# A minibinder against a BON domain-containing protein

The starting design is an 80-residue minibinder that lays two helices across the strands of its target, a BON domain-containing protein. Nothing here has been measured: all structures and effects on binding are computed predictions.

Target sequence: MYMPWPLPDENWFADTSRQPEPDHEDLRLEALVAQRLSIDWTTRRQQITVAVQNRVVILAGVVSNANARQVAADLAYDVPGVFDICNTLRLSGPRRSHR

Starting binder sequence: NHNAAAARRRRKISEETFLAATERLALKMIAQLRARGEDSPEGRELLMNELFDMVEETAREYGIDVEKARRTIEEVFASQ

Predicted structure:
Amino acid sequence: MYMPWPLPDENWFADTSRQPEPDHEDLRLEALVAQRLSIDWTTRRQQITVAVQNRVVILAGVVSNANARQVAADLAYDVPGVFDICNTLRLSGPRRSHR
Amino acid sequence: NHNAAAARRRRKISEETFLAATERLALKMIAQLRARGEDSPEGRELLMNELFDMVEETAREYGIDVEKARRTIEEVFASQ
């Protein structure tokens, strides 16, 4: 009697998460972007969180000025292999309001 | 580095990619909150509301379902 091993049916998997895992390239890009942000004078004091998925960089956090928000995106764009930037950074300090 | 020009021509971000990255951002920011000793009910609520503001504004800009983005954030916070 000869029986090859049956493949497990996919219904035995617990379907607890369907979000795609980041691959090694996404993790590498994430580290490179974070490194650039930690070094640059304009962004190094800002608390910016970086995530990369499918080579799209998402920036999140609160930054103290608009220049830091823009420079963070520019630094991320400059990393080879980044396809797109999604800049969700917010500004913390309002400008002087009218009176 | 010439990638700045290519990045200026924004590619359409898929909803699935945006939501997956949002999930990872939420997990990272909760871990950072916890590492700072700020994972209290007040710190959690502040963080979640800031994530809502950041992510919903960007979802609207990219035409991604804002309600799905909110739900993704809520599910992460409930799981942690």

Binder helix 2 supplies most of the interface. Its F18, A21 and L25 gather around target I58, its R24 and K28 form salt bridges with target E30, and its T17 and Q32 hydrogen-bond to target N54 and T49, respectively. On binder helix 3, M54 lies against target A60, G61, T88 and R90, while Y62 reaches target I85 and C86. Each variant is built on, and compared with, the current lead, initially this design.

## A20G

Swap in A20G and the predicted binding weakens. Binder A20 rests against target P20 and Q53 and makes a backbone hydrogen bond to target Q19. The variant cannot be placed reliably; glycine may cost both packing and helix stability.

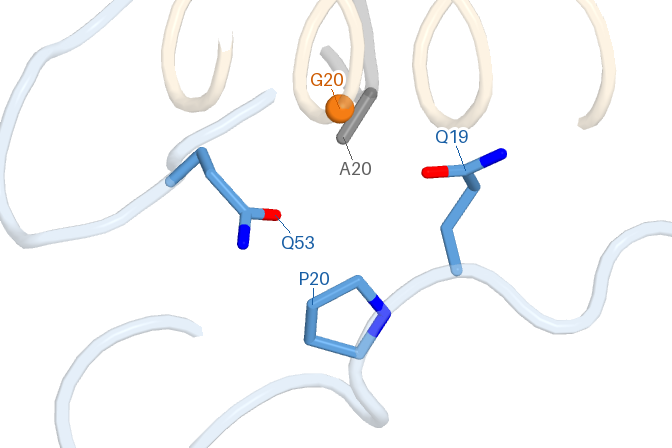
A20G beside target Q19, P20 and Q53, with the old side chain in gray, the new in orange and target residues in blue. Each close-up shows one of several predicted models, with close polar atoms joined by dashes; a bond that most other predictions lack is treated as absent in the text.

## A20G/L25I

Variant A20G/L25I behaves as a compromised binder in the prediction. Binder L25 originally spans target T49, V50, A51, I58 and A60. No dependable pose emerges, and since A20G is unfavorable alone, the isoleucine cannot be judged.

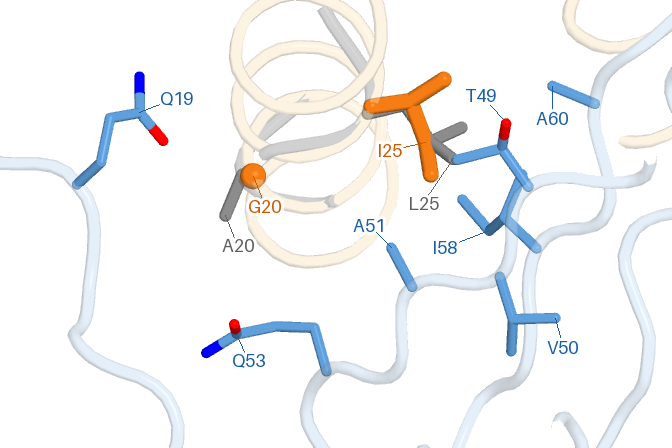
A20G/L25I laid onto the earlier design's pose, near target Q19, T49, Q53 and I58.

## R24K

The binder with R24K is predicted to be much weaker than the current lead. Binder R24 touches target P22, pairs with target E30 and hydrogen-bonds to the backbone of target V52. Lysine keeps the charge but leaves the pose uncertain, suggesting that arginine's reach and multiple hydrogen-bond donors matter.

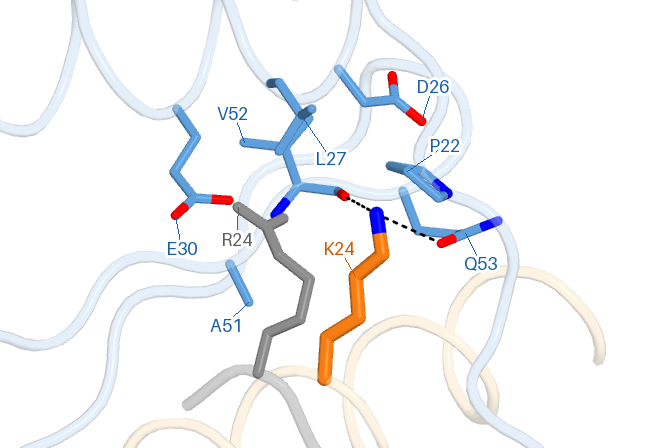
R24K among target residues including P22, E30 and V52.

## Q32M

Modelled with the target, Q32M appears to be a far weaker binder. Methionine's side chain cannot replace the hydrogen bond from binder Q32 to target T49. That loss is a plausible cause, although the variant's placement is too uncertain to confirm it.

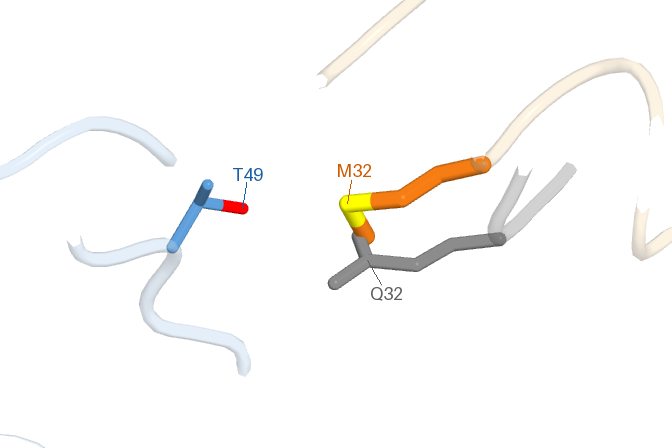
Q32M beside target T49.

## T22V

T22V is a predicted gain for binding and becomes the current lead. Both side chains only graze target I58, while binder R11 loses its backbone hydrogen bond to target D84 and binder E23 its contact with target Q19. The contacts do not explain the improvement.

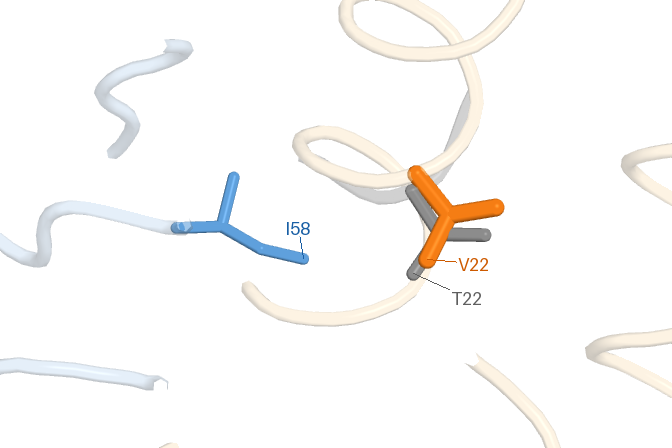
T22V beside target I58.

## E16M/T17S

Introduce E16M/T17S and the binder is expected to end up weaker. Binder E16 brushes target Q19, whereas methionine finds no lasting partner. Binder T17 contacts target Q53 and hydrogen-bonds to target N54, whereas serine merely skims target V56. The latter loss looks more important, but the substitutions are not separated.

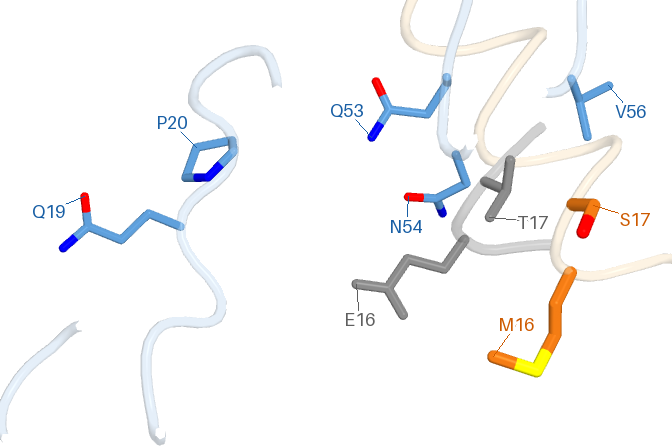
E16M/T17S near target Q19, Q53, N54 and V56.

## A21T

Variant A21T behaves as a poorer binder in the model. Threonine retains alanine's contact with target I58 and adds target Q53, and binder E23 picks up target P20. The added contacts bring no net benefit, perhaps because a polar, β-branched residue suits this helical site less well.

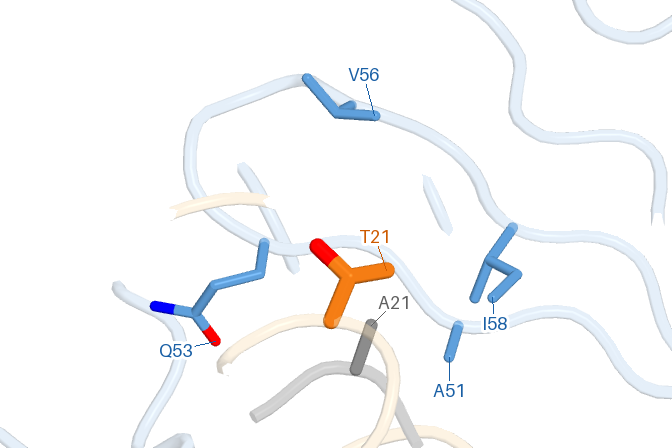
A21T among target A51, Q53, V56 and I58.

## M54L

With M54L, computed binding falls far below that of the current lead. Methionine reaches target A60, G61, T88 and R90; leucine retains only R90, which binder D53 also stops touching. The shorter, branched side chain probably cannot follow this surface as methionine does.

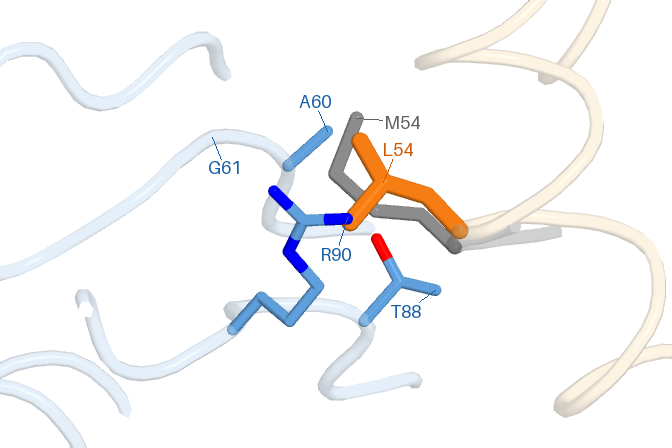
M54L with target A60, G61, T88 and R90.

## K12P

The modelled K12P variant appears to bind more strongly and becomes the current lead, retaining T22V. Binder K12, in a loop, has no persistent target partner, while proline rests against target D84. Proline may also restrict the loop to a shape suited to binding.

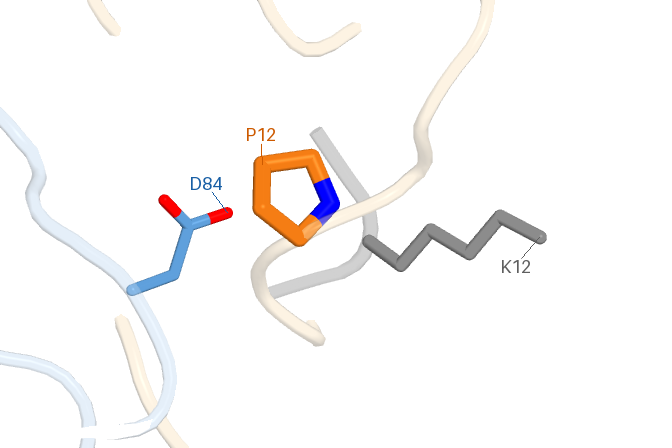
K12P beside target D84.

## A20G on the K12P/T22V background

A20G is again a predicted loss for binding. Alanine's packing against target Q53 dwindles to a glancing touch, and binder P12 loses target D84. The same outcome on two backgrounds suggests that the methyl group matters, for packing, helix stability or both.

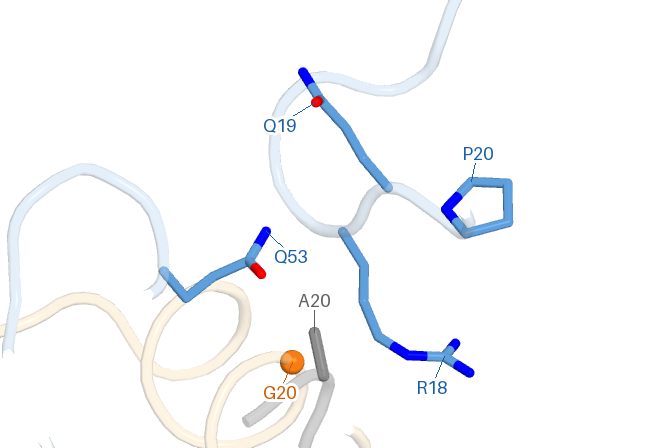
A20G near target R18, Q19, P20 and Q53.

## L25I/Y62R

Swap in L25I/Y62R and the predicted binding strengthens, so both substitutions join the current lead. Binder I25 keeps leucine's partners except target V50. Binder Y62 touches only target C86 in the preceding lead, whereas arginine forms a salt bridge with target D84 and a hydrogen bond to the backbone of target I85.

Elsewhere, binder M29 gains target A60, binder T58 gains target C86, and binder P12 loses target D84. The new charge pair is an attractive explanation, but neither substitution is tested alone.

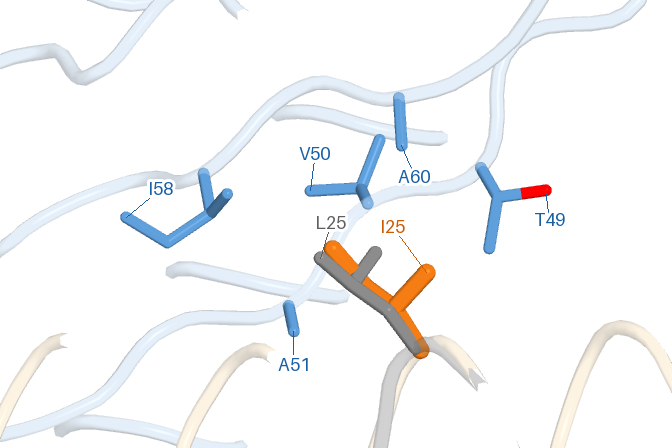
The L25I substitution with target T49, V50, A51, I58 and A60.

## R24W/M29L

Variant R24W/M29L behaves as a severely compromised binder in the prediction. Tryptophan hydrogen-bonds to target E30 and touches target A51, but gives up arginine's salt bridge and its contacts with target P22 and V52. Binder L29 keeps target T49 but loses target A60. The pose shifts, and binder E23 and D53 part from target Q19 and R90, respectively. Losing arginine is probably costly, as R24K suggests, though leucine may contribute.

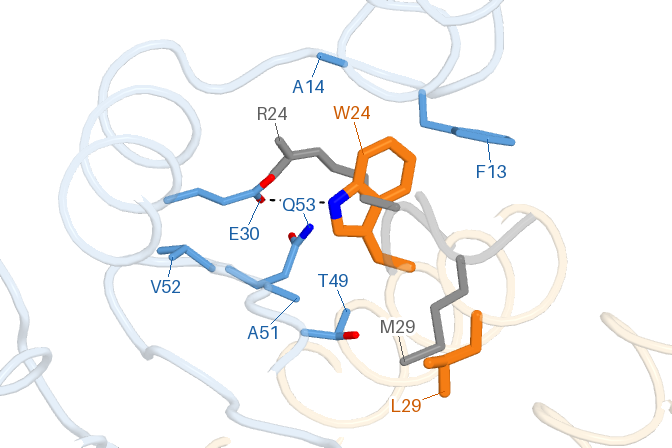
R24W/M29L near target E30, T49, A51 and V52.

## M29A

The binder with M29A is predicted to be weaker than the current lead. Alanine seems too short to maintain methionine's contacts with target T49 and A60. Binder D53 also loses target R90, and a backbone hydrogen bond gained between binder A20 and target Q19 apparently does not compensate.

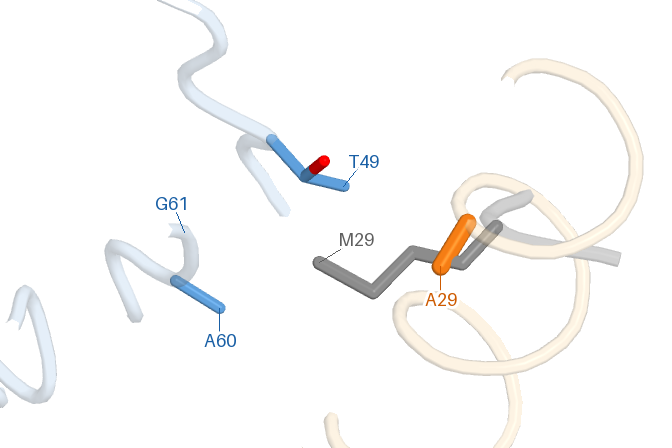
M29A near target T49, A60 and G61.

## E61D

Modelled in the complex, E61D seems no different as a binder and is not carried forward. Neither acid holds a target contact from this position on binder helix 3, which may be why shortening the side chain matters little.

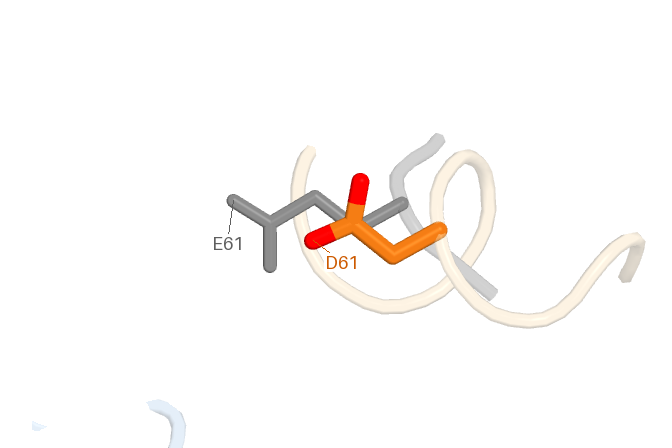
E61D, with no target residue close enough to be drawn.

## T17S/M29L

T17S/M29L is a large predicted loss for binding. Serine keeps the hydrogen bond to target N54 but lacks threonine's packing against target Q53 and V56. Leucine again holds target T49 without A60, and binder E23 loses target Q19. Both substitutions thin the packing, and their shares of the loss remain unresolved.

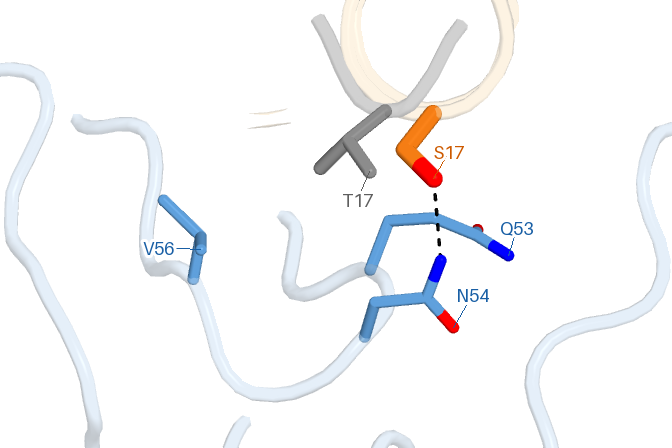
The T17S substitution with target Q53, N54 and V56.

## L19F

Put in L19F and the design is expected to bind much like the current lead, which stays unchanged. Binder L19 only brushes target Q19, and phenylalanine makes no sustained contact, consistent with a position at the margin of the interface.

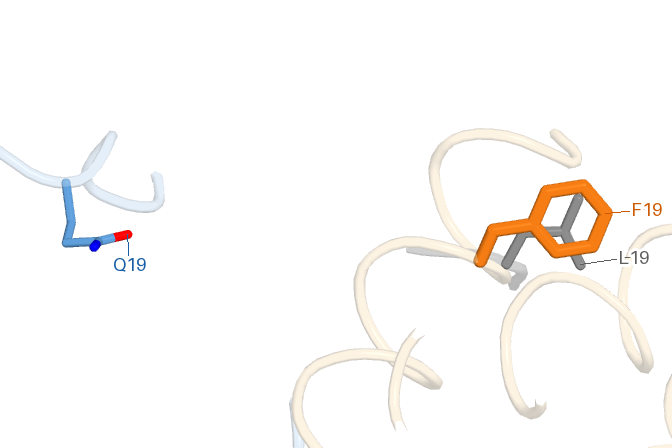
L19F near target Q19.

## T17Y

Variant T17Y behaves as a weaker binder in the model. Tyrosine lies against target Q53 and N54, but loses threonine's hydrogen bond to N54 and its contact with target V56. Although binder A20 gains contact with target Q19, the large ring seems a poor substitute for threonine's compact pairing of hydroxyl and methyl.

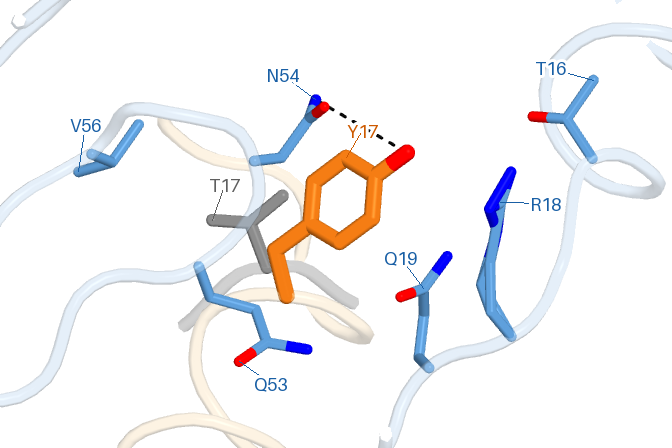
T17Y near target Q19, Q53, N54 and V56.

## The K12P/T22V/L25I/Y62R design

The best design overall carries K12P/T22V/L25I/Y62R. It is predicted to bind far better than the starting design, and its interface is modelled with confidence.

Final binder sequence: NHNAAAARRRRPISEETFLAAVERIALKMIAQLRARGEDSPEGRELLMNELFDMVEETARERGIDVEKARRTIEEVFASQ

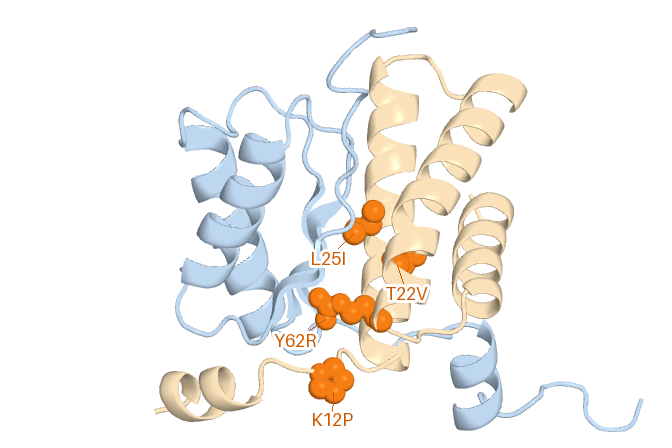
The whole final complex, with the target in pale blue, the binder in pale orange and the K12P/T22V/L25I/Y62R side chains as orange spheres.

## What the target wants from a binder

The predictions favor a nonpolar helical face over target A51, I58 and A60, supplied by binder F18, A21, I25, M29 and M54. Shape appears to matter as much as hydrophobicity: alanine is preferred at binder positions 20 and 21, and long, unbranched methionine at 29 and 54.

Around this face, they favor specific polar partners: binder T17 for target N54, binder Q32 for target T49, and binder R24, accompanied by K28, for target E30. Binder R62 pairs with target D84, though its benefit is seen only together with I25, and binder E57 pairs with target R90 in the final model. Proline at binder position 12 and valine at 22 are favored despite little lasting target contact, while binder positions 19 and 61 tolerate the substitutions tried.

The predictions disfavor glycine at binder position 20, threonine at 21, tyrosine at 17 and alanine at 29, as well as every tested pair containing T17S or M29L. They weigh especially against R24K, Q32M and M54L, which preserve charge or approximate size but change the hydrogen-bonding groups or shape that this surface appears to recognize.